Side-chain changes in an antibody Fv modelled against a YlxR family protein

The binder covers a largely helical, arginine-rich surface of its target, a YlxR family protein from Micrococcales. Every structure described here is computed, and each effect on binding is inferred from the modelled interface rather than measured.

Target sequence: MRTCVGCRRRDSQSNLLRVVRTSSGRLQADVRHCMPGRGAWLHPDRACLASALRRGGFSRSFRGEADASGLEDQIMFDAPAVSVGNNAREQPESRSDT

Starting Fv: VH: QVQLQQPGTDLVKPGASVKLSCKASGYISKYAFLHWVKQRPGQGLEWIGNILPYYGDTNQNEKFKNKATLTVDKSSSTAYMHLSSLTSEDSAVYYCAIDEDLLDYWGQGTTLTVSS VL: DIVMTQSQKFMSTSVGDRVSVTCKASQNIEIDVAWYQQKPGQSPKALIYSANKRQSGVPDRFTGSGSGTDFTLTISDVQSEDLTEYFCEQVFLPPDTFGGGTKLEIK

The two are predicted to dock like this:
């Protein structure tokens, strides 16, 4: 469970995008959760990104300047919960009627 | 700099629906939120929700999930809030407000009266 | 939901005084507080954001302070136009929530 820096709600890491700050200070999406350093976590939706950008969520998480240039272009805003969640009403293969 | 124009009053009957409008001028930022706020007489302010007018994405207060629907018509630069199944509890002033470059701009509010 | 409490609904003051309006959050909200002024028949006007940052065009007699759970709006050298109502708002966690308001009245 991690906290989204946009909406500040907790969610499983499978629903969140990890964002890292590189040595140059630029933010990058870390889709495979393999990049070194401090990570921030974000729901991959436009409202959470906008909130994080407007409210200084990344600067607070990284305790310093964070360059979000180009971060939006690295985010796939499609909702992954349809493919993995058991609570979705419209997930035929995930119904788990067992 | 940004201006938000709302109709001053609207009078509706119980059980009906209404669509409140908020027309923006000078508003362009793709990360700016447009908020809707309710104020009943003698009560405080209640946040209904917001919308990203550039993208259409919304966040709503769960209390208003089945009451209010937020939309934007980009071609007219107008945000809308649809209120359904109106009761006397919905009589209030409804504000739209926008944060743009850390500035808050409020509309003048629409006074909605639900009267039998 | 985060509850924002303004414990005094009314406060009496005089022109030229210094007055402090308080707001308490039900949990730690860091600095994610805004303050608003509302005159009768008008929409709210933003005064302070991020607990202590003044909006453009707001006179410097308005100052904000606090972090965590306890926040204060201080008005130094109160003017007659300041004798109106003030609200705090938390913007830390949706849904956004407001304090119940504090009316400043002439003594």
């Amino acid at each position: 469970m991690r906290t989204c820096v946009g909406c500040r709600r907790r969610d499983s890491q499978s629903n969140l995008l990890r964002v890292v700050r590189t040595s140059s200070g630029r933010l990058q999406a870390d889709v495979r959760h393999c990049m070194p350093g401090r990570g921030a976590w974000l729901h991959p939706d436009r409202a959470c990104l906008a909130s994080a950008l407007r409210r200084g969520g990344f600067s607070r998480s990284f305790r310093g300047e964070a360059d979000a240039s180009g971060l939006e272009d690295q985010i796939m805003f499609d909702a992954p919960a349809v493919s993995v969640g058991n609570n979705a009403r419209e997930q035929p293969e995930s119904r788990s009627d067992t | 700099q940004v201006q938000l124009q709302q109709p001053g009053t609207d009078l509706v009957k119980p059980g009906a629906s209404v669509k409140l409008s908020c027309k923006a001028s000078g508003y362009i930022s793709k990360y700016a939120f447009l908020h809707w706020v309710k104020q009943r007489p003698g009560q405080g302010l209640e946040w209904i929700g917001n919308i990203l007018p550039y993208y259409g994405d919304t966040n709503q207060n769960e209390k208003f999930k089945n009451k209010a629907t937020l939309t934007v018509d980009k071609s007219s630069s107008t945000a809308y809030m649809h209120l359904s199944s109106l009761t006397s509890e919905d009589s209030a002033v409804y504000y739209c407000a926008i944060d743009e470059d850390l500035l808050d701009y409020w509309g003048q509010g629409t006074t909605l009266t639900v009267s039998s | 939901d985060i509850v924002m409490t303004q414990s005094q609904k009314f406060m009496s003051t005089s022109v030229g005084d210094r007055v402090s309006v308080t707001c308490k959050a039900s949990q730690n909200i860091e600095i994610d507080v805004a303050w608003y002024q509302q005159k009768p028949g008008q929409s709210p006007k933003a005064l302070i954001y991020s607990a202590n940052k003044r909006q453009s065009g707001v006179p410097d007699r308005f100052t904000g302070s606090g972090s965590g759970t306890d926040f204060t709006l201080t008005i130094s050298d109160v003017q007659s136009e300041d004798l109106t109502e003030y609200f705090c708002e938390q913007v830390f966690l949706p849904p956004d929530t407001f304090g119940g308001g504090t009316k400043l009245e002439i003594k």

Binder residues carry the prefix H: (heavy chain) or L: (light chain) and are numbered sequentially along each chain; unprefixed residues belong to the target. At the start, the heavy chain lies against Arg46, Ala47, Ala50, Leu53 and Glu72, while the light chain meets Arg8, Arg9, Arg55 and Arg60. Each candidate is made from, and compared with, the parent sequence, meaning the best design up to that point.

(1) L:Asp32Gln, in CDR-L1, is predicted to impair binding. The aspartate forms salt bridges with Arg8 and Arg60, whereas the glutamine variant cannot be placed reliably on the target. An amide can accept hydrogen bonds but has no charge, which suggests that these arginines need an anionic partner. The change is dropped.

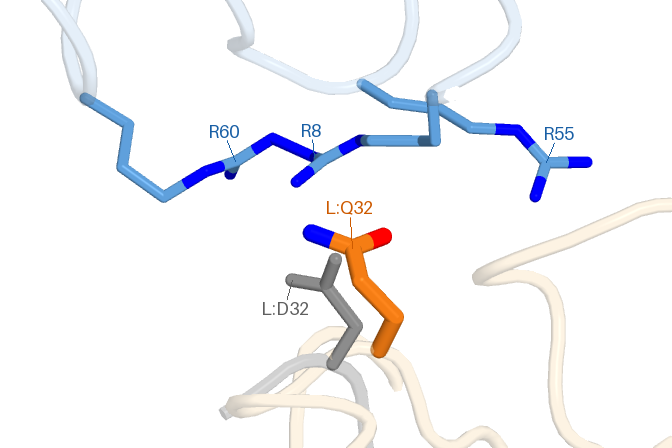
L:Asp32Gln beside Arg8, Arg55 and Arg60, with the old side chain in gray, the new one in orange and target residues in blue. The close-ups each come from a single predicted structure, whose polar contacts are dashed; the discussion ignores those that don't recur across predictions.

(2) With H:Asp99Glu in CDR-H3, predicted binding is essentially unchanged. The aspartate only grazes Arg54; the longer glutamate makes a backbone hydrogen bond with Arg54 and a salt bridge with Arg55. The binder also shifts on the target, and the added contacts bring no net benefit. The parent sequence stays.

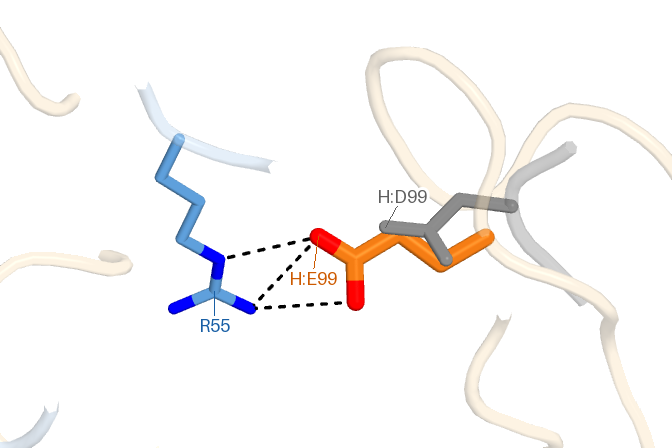
H:Asp99Glu near Arg55, with the old binder laid onto the new pose.

(3) The CDR-L3 pair L:Val91Asp and L:Phe92Trp outperforms the parent sequence in silico. The valine packs against Arg55; the aspartate gives this up, keeps the backbone hydrogen bond to Arg55 and adds a salt bridge with Arg54. Tryptophan rests on Arg8 as phenylalanine does, though without the latter's backbone bond to Arg55, and H:Leu52 loses contact with Ala47. An extra carboxylate plausibly suits this basic patch, but the changes are not separated here. Both are carried forward.

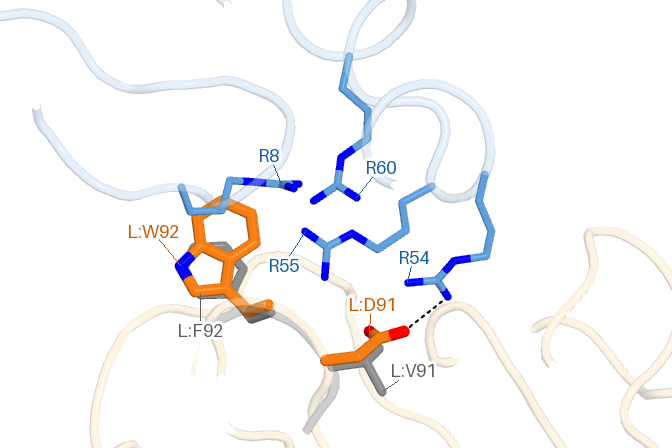
L:Val91Asp and L:Phe92Trp with Arg8, Arg54, Arg55 and Arg60.

(4) Together, L:Glu30Tyr and L:Ile31Asn in CDR-L1 and L:Trp92Gln in CDR-L3 are predicted to diminish binding sharply. In the parent sequence, the glutamate pairs with Arg60, the isoleucine brushes it and the tryptophan packs on Arg8. The candidate has no dependable binding position. Loss of the charge, the ring or both could be responsible, and none of the changes is kept.

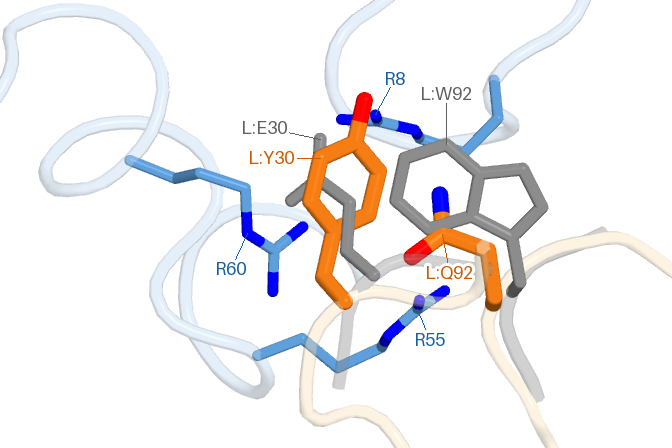
L:Trp92Gln and L:Glu30Tyr with Arg8, Arg55 and Arg60.

(5) Combining H:Leu102Ser in CDR-H3 with L:Pro94Tyr in CDR-L3 is predicted to stabilize the complex. Neither residue at H:102 touches the target consistently, and the tyrosine preserves the proline's backbone hydrogen bond to Arg9. Elsewhere, H:Tyr55 gains a hydrogen bond to Arg46. The local contacts do not explain the gain, which may be indirect. This candidate becomes the parent sequence.

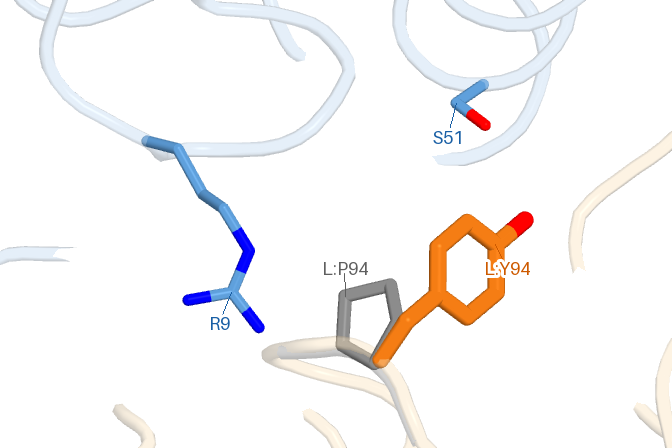
L:Pro94Tyr near Arg9 and Ser51, with the old binder laid onto the new pose.

(6) A candidate with H:Tyr31Lys in CDR-H1 and H:Leu52Ser in CDR-H2 comes out far behind in the prediction. The tyrosine packs against Ala50, Leu53 and Glu72 and hydrogen-bonds to Glu72, while the leucine covers Arg46 and Ala50. With both replaced, no convincing complex emerges. A flexible cation and a small polar residue probably cover this nonpolar stretch of helix poorly. Both are discarded.

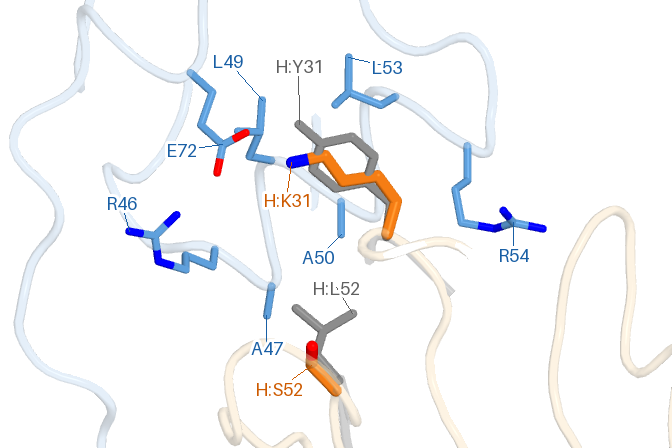
H:Tyr31Lys and H:Leu52Ser, laid onto the earlier pose, with target residues including Arg46, Ala50, Leu53 and Glu72.

(7) H:Tyr55Thr, in CDR-H2, underperforms in silico. The tyrosine packs on Arg46 and hydrogen-bonds to both Arg46 and Glu72; threonine retains only the packing, presumably because its hydroxyl cannot reach as far. Neighbouring H:Tyr54 takes up contacts with both residues, but H:Leu52 loses its packing on Arg46 and L:Leu93 its packing on Arg9. The compensation appears incomplete, and the tyrosine is retained.

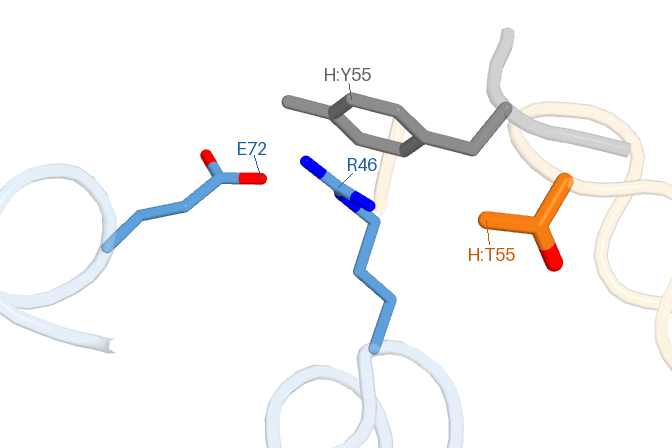
H:Tyr55Thr with Arg46 and Glu72.

(8) H:Asp57Asn, also in CDR-H2, is predicted to boost binding. The aspartate makes only glancing contact with Arg46, Ala47 and Pro80, whereas asparagine hydrogen-bonds to Asp45. The likely reason is that an amide of nearly the same shape supplies a donor and removes a negative charge close to a target carboxylate. The change enters the parent sequence.

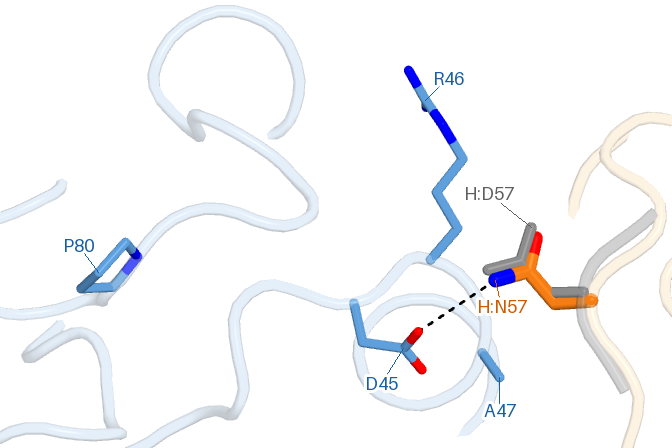
H:Asp57Asn with Asp45, Arg46, Ala47 and Pro80.

(9) Introducing H:Leu52Trp is predicted to destabilize the complex severely. In the current parent sequence, the leucine sits against Arg46, Ala47 and Ala50; with tryptophan, the binder finds no well-defined position. The indole is probably too bulky for a site so close to the helix, even though it is hydrophobic. Leucine stays.

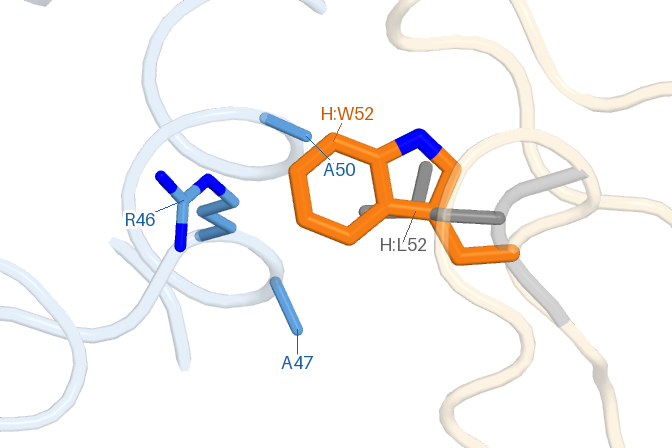
H:Leu52Trp with Arg46, Ala47 and Ala50.

(10) H:Tyr55Leu falls well behind the parent sequence in the prediction. Leucine still packs on Arg46 but cannot make the tyrosine's hydrogen bonds to Arg46 and Glu72. Also lost are the contacts of H:Phe33 with Ala47, H:Leu52 with Arg46 and H:Asn57 with Asp45. New light-chain packing on Arg55 and Arg60 does not offset this. Hydrophobic contact alone seems insufficient at H:55, and the change is rejected.

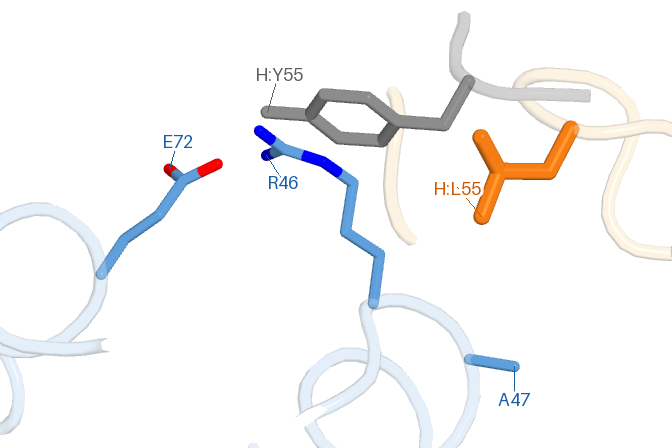
H:Tyr55Leu with Arg46, Ala47 and Glu72.

(11) The combination of H:Lys30Arg in CDR-H1, H:Leu52Ile and L:Tyr94Asp is predicted to impair binding. Arginine maintains the lysine's salt bridge with Glu72, while isoleucine keeps Arg46 and Ala47 but loses Ala50. L:Tyr94, which by now only skims Ser51, gives way to an aspartate with a backbone hydrogen bond to Arg9. The binder shifts, so poorer coverage of Ala50 is only one possible cause. The parent sequence is unchanged.

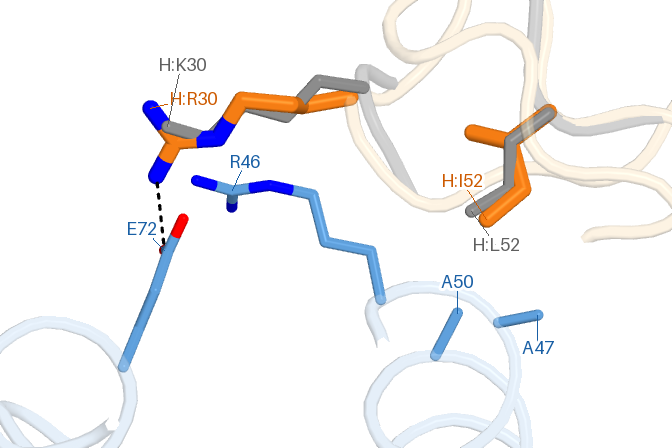
H:Leu52Ile and H:Lys30Arg with Arg46, Ala47, Ala50 and Glu72, the old binder laid onto the new pose.

(12) Reverting with L:Trp92Phe performs about level with the parent sequence in silico. Here the tryptophan packs on Arg8 and makes backbone hydrogen bonds to Arg8 and Arg55. Phenylalanine keeps the Arg8 contacts only, the binder moves, and H:Asp101 loses its backbone bond to Arg54. Either ring apparently serves, which hints that L:Asp91 drives the gain in candidate 3. Tryptophan is retained.

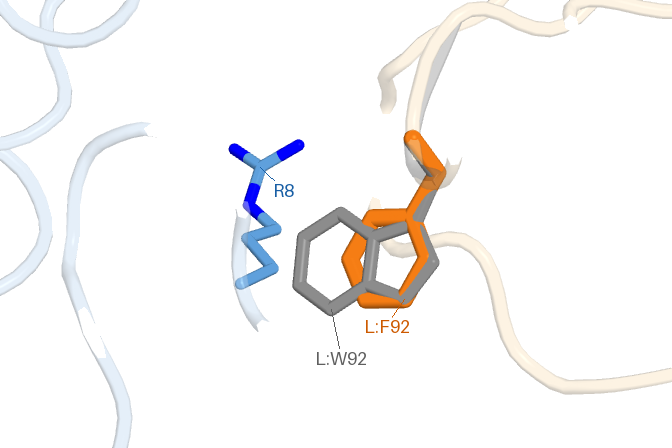
L:Trp92Phe beside Arg8, with the old binder laid onto the new pose.

(13) Pairing H:Tyr31Phe with H:Leu52Ile is predicted to diminish binding greatly. Phenylalanine has the ring that lies on Ala50 and Leu53 but lacks a hydroxyl for Glu72, and isoleucine branches closer to the backbone than the leucine it replaces. No reliable complex is obtained. Since candidate 11 still docks with isoleucine, the missing hydroxyl is a suspect, although it is not tested alone. Neither change is kept.

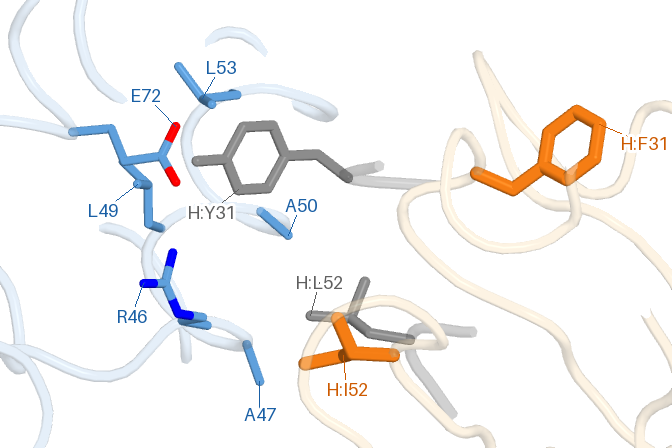
H:Tyr31Phe and H:Leu52Ile, laid onto the earlier pose, with target residues including Arg46, Ala50, Leu53 and Glu72.

(14) With H:Tyr55Gln and L:Glu30Gly, the candidate underperforms by a wide margin in silico. The changes remove the ring that links Arg46 to Glu72 and the carboxylate that pairs with Arg60, and the binder's placement becomes uncertain. Contacts on both chains are affected at once, so their shares of the loss are unknown. Both changes are set aside.

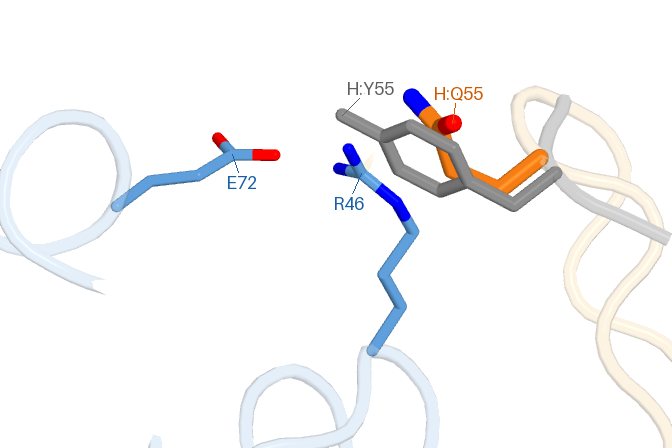
H:Tyr55Gln with Arg46 and Glu72.

(15) H:Ser29Gly, H:Tyr54His and H:Glu100Lys, one in each heavy-chain CDR, together come out ahead in the prediction. Positions H:29 and H:54 have no consistent target contact before or after, and H:100 only grazes Arg54 with either charge. H:Tyr31, however, gains a hydrogen bond to Arg46. The loops may settle differently, but direct contacts do not account for the result. All three join the parent sequence.

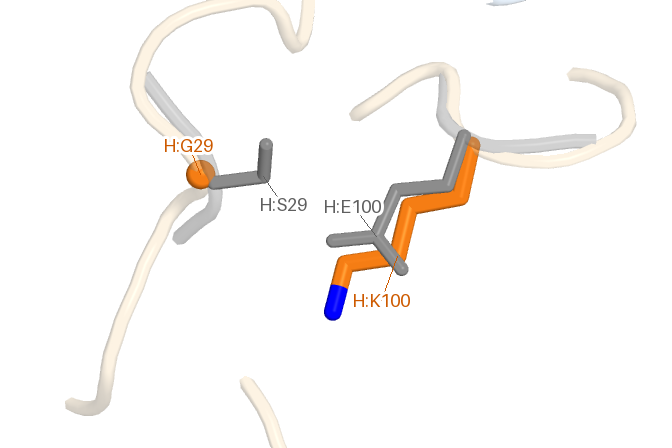
H:Glu100Lys and H:Ser29Gly, with the old binder laid onto the new pose and no target residue close enough to draw.

(16) H:Leu52Gln is predicted to impair binding severely. The leucine's packing on Arg46, Ala47 and Ala50 gives way to a model with no trustworthy interface. Glutamine is similar in size but polar, and alanine methyl groups offer its amide no partner. Taken with candidate 9, this suggests that both size and nonpolar character matter. The change is dropped.

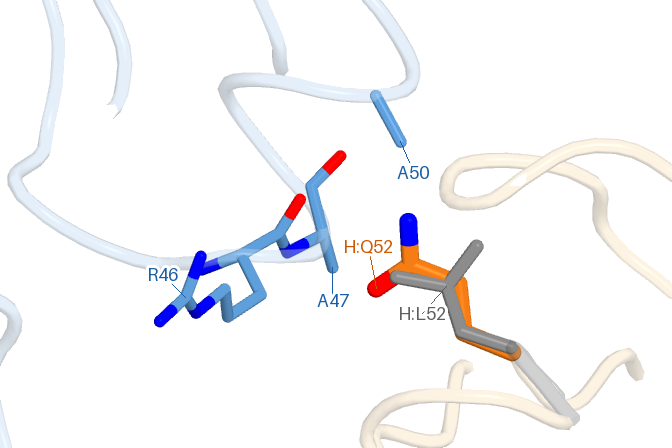
H:Leu52Gln, laid onto the earlier pose, with Arg46, Ala47 and Ala50.

(17) H:Tyr55Asn is predicted to destabilize the complex markedly. The parent tyrosine engages Arg46 and Glu72, whereas the asparagine variant has no credible docked position. Short polar and aliphatic replacements alike fall behind, so the site appears to need a ring and a far-reaching hydroxyl together. The parent sequence stands.

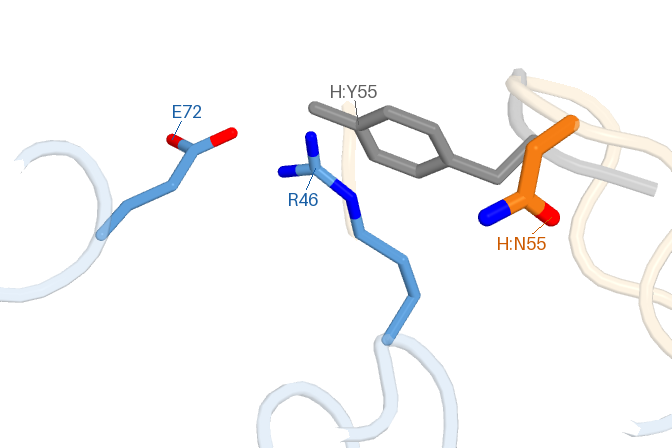
H:Tyr55Asn, laid onto the earlier pose, with Arg46 and Glu72.

(18) H:Asp99Trp with L:Trp92Asp comes out far behind in the prediction. In this parent sequence, H:Asp99 packs on Arg54 and forms a salt bridge with it, while L:Trp92 lies on Arg8. Exchanging the acid and the ring leaves the binder without a clear position. Unlike candidates 2 and 12, these changes abandon each site's chemistry, and either could explain the loss. They are not kept.

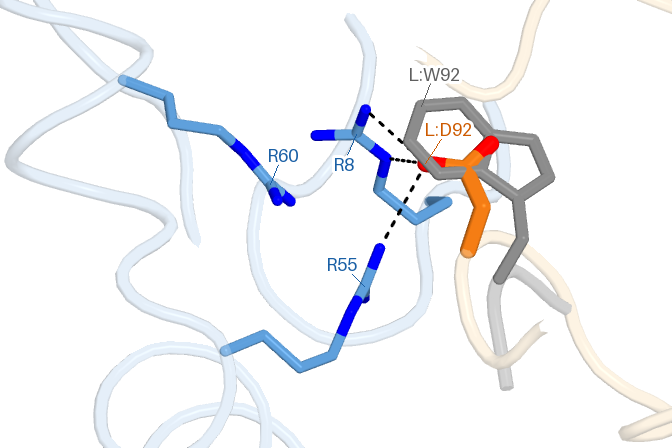
L:Trp92Asp with Arg8, Arg55 and Arg60.

The best design overall is candidate 15, which has a confidently modelled interface and is predicted to bind far better than the starting Fv. It carries H:Ser29Gly, H:Tyr54His, H:Asp57Asn, H:Glu100Lys, H:Leu102Ser, L:Val91Asp, L:Phe92Trp and L:Pro94Tyr.

Final Fv: VH: QVQLQQPGTDLVKPGASVKLSCKASGYIGKYAFLHWVKQRPGQGLEWIGNILPHYGNTNQNEKFKNKATLTVDKSSSTAYMHLSSLTSEDSAVYYCAIDKDSLDYWGQGTTLTVSS VL: DIVMTQSQKFMSTSVGDRVSVTCKASQNIEIDVAWYQQKPGQSPKALIYSANKRQSGVPDRFTGSGSGTDFTLTISDVQSEDLTEYFCEQDWLYPDTFGGGTKLEIK

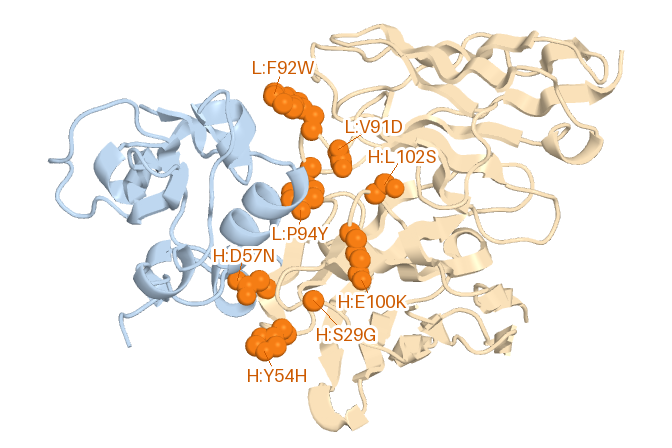
The whole final complex, with the target in pale blue, the binder in pale orange and side chains that differ from the start as orange spheres.

Against this target, the predictions favor close packing on the helix bearing Ala47 and Ala50, edged by hydrogen bonds. The best-supported choices are leucine at H:52, tyrosine at H:55 linking Arg46 and Glu72, and a neutral amide at H:57 facing Asp45. H:Tyr31 also appears important, though it is changed only in combination. H:Phe33 adds packing, and H:Lys30 supplies a positive charge for Glu72.

On the basic patch, the predictions favor carboxylates: at L:32 for Arg8 and Arg60 and, with less direct evidence, at L:30 for Arg60 and at L:91 and H:99 for Arg54. An aromatic ring at L:92, either tryptophan or phenylalanine, covers Arg8. They disfavor neutralizing L:Asp32, placing a bulky or polar residue at H:52, and replacing H:Tyr55 with a smaller polar or aliphatic side chain.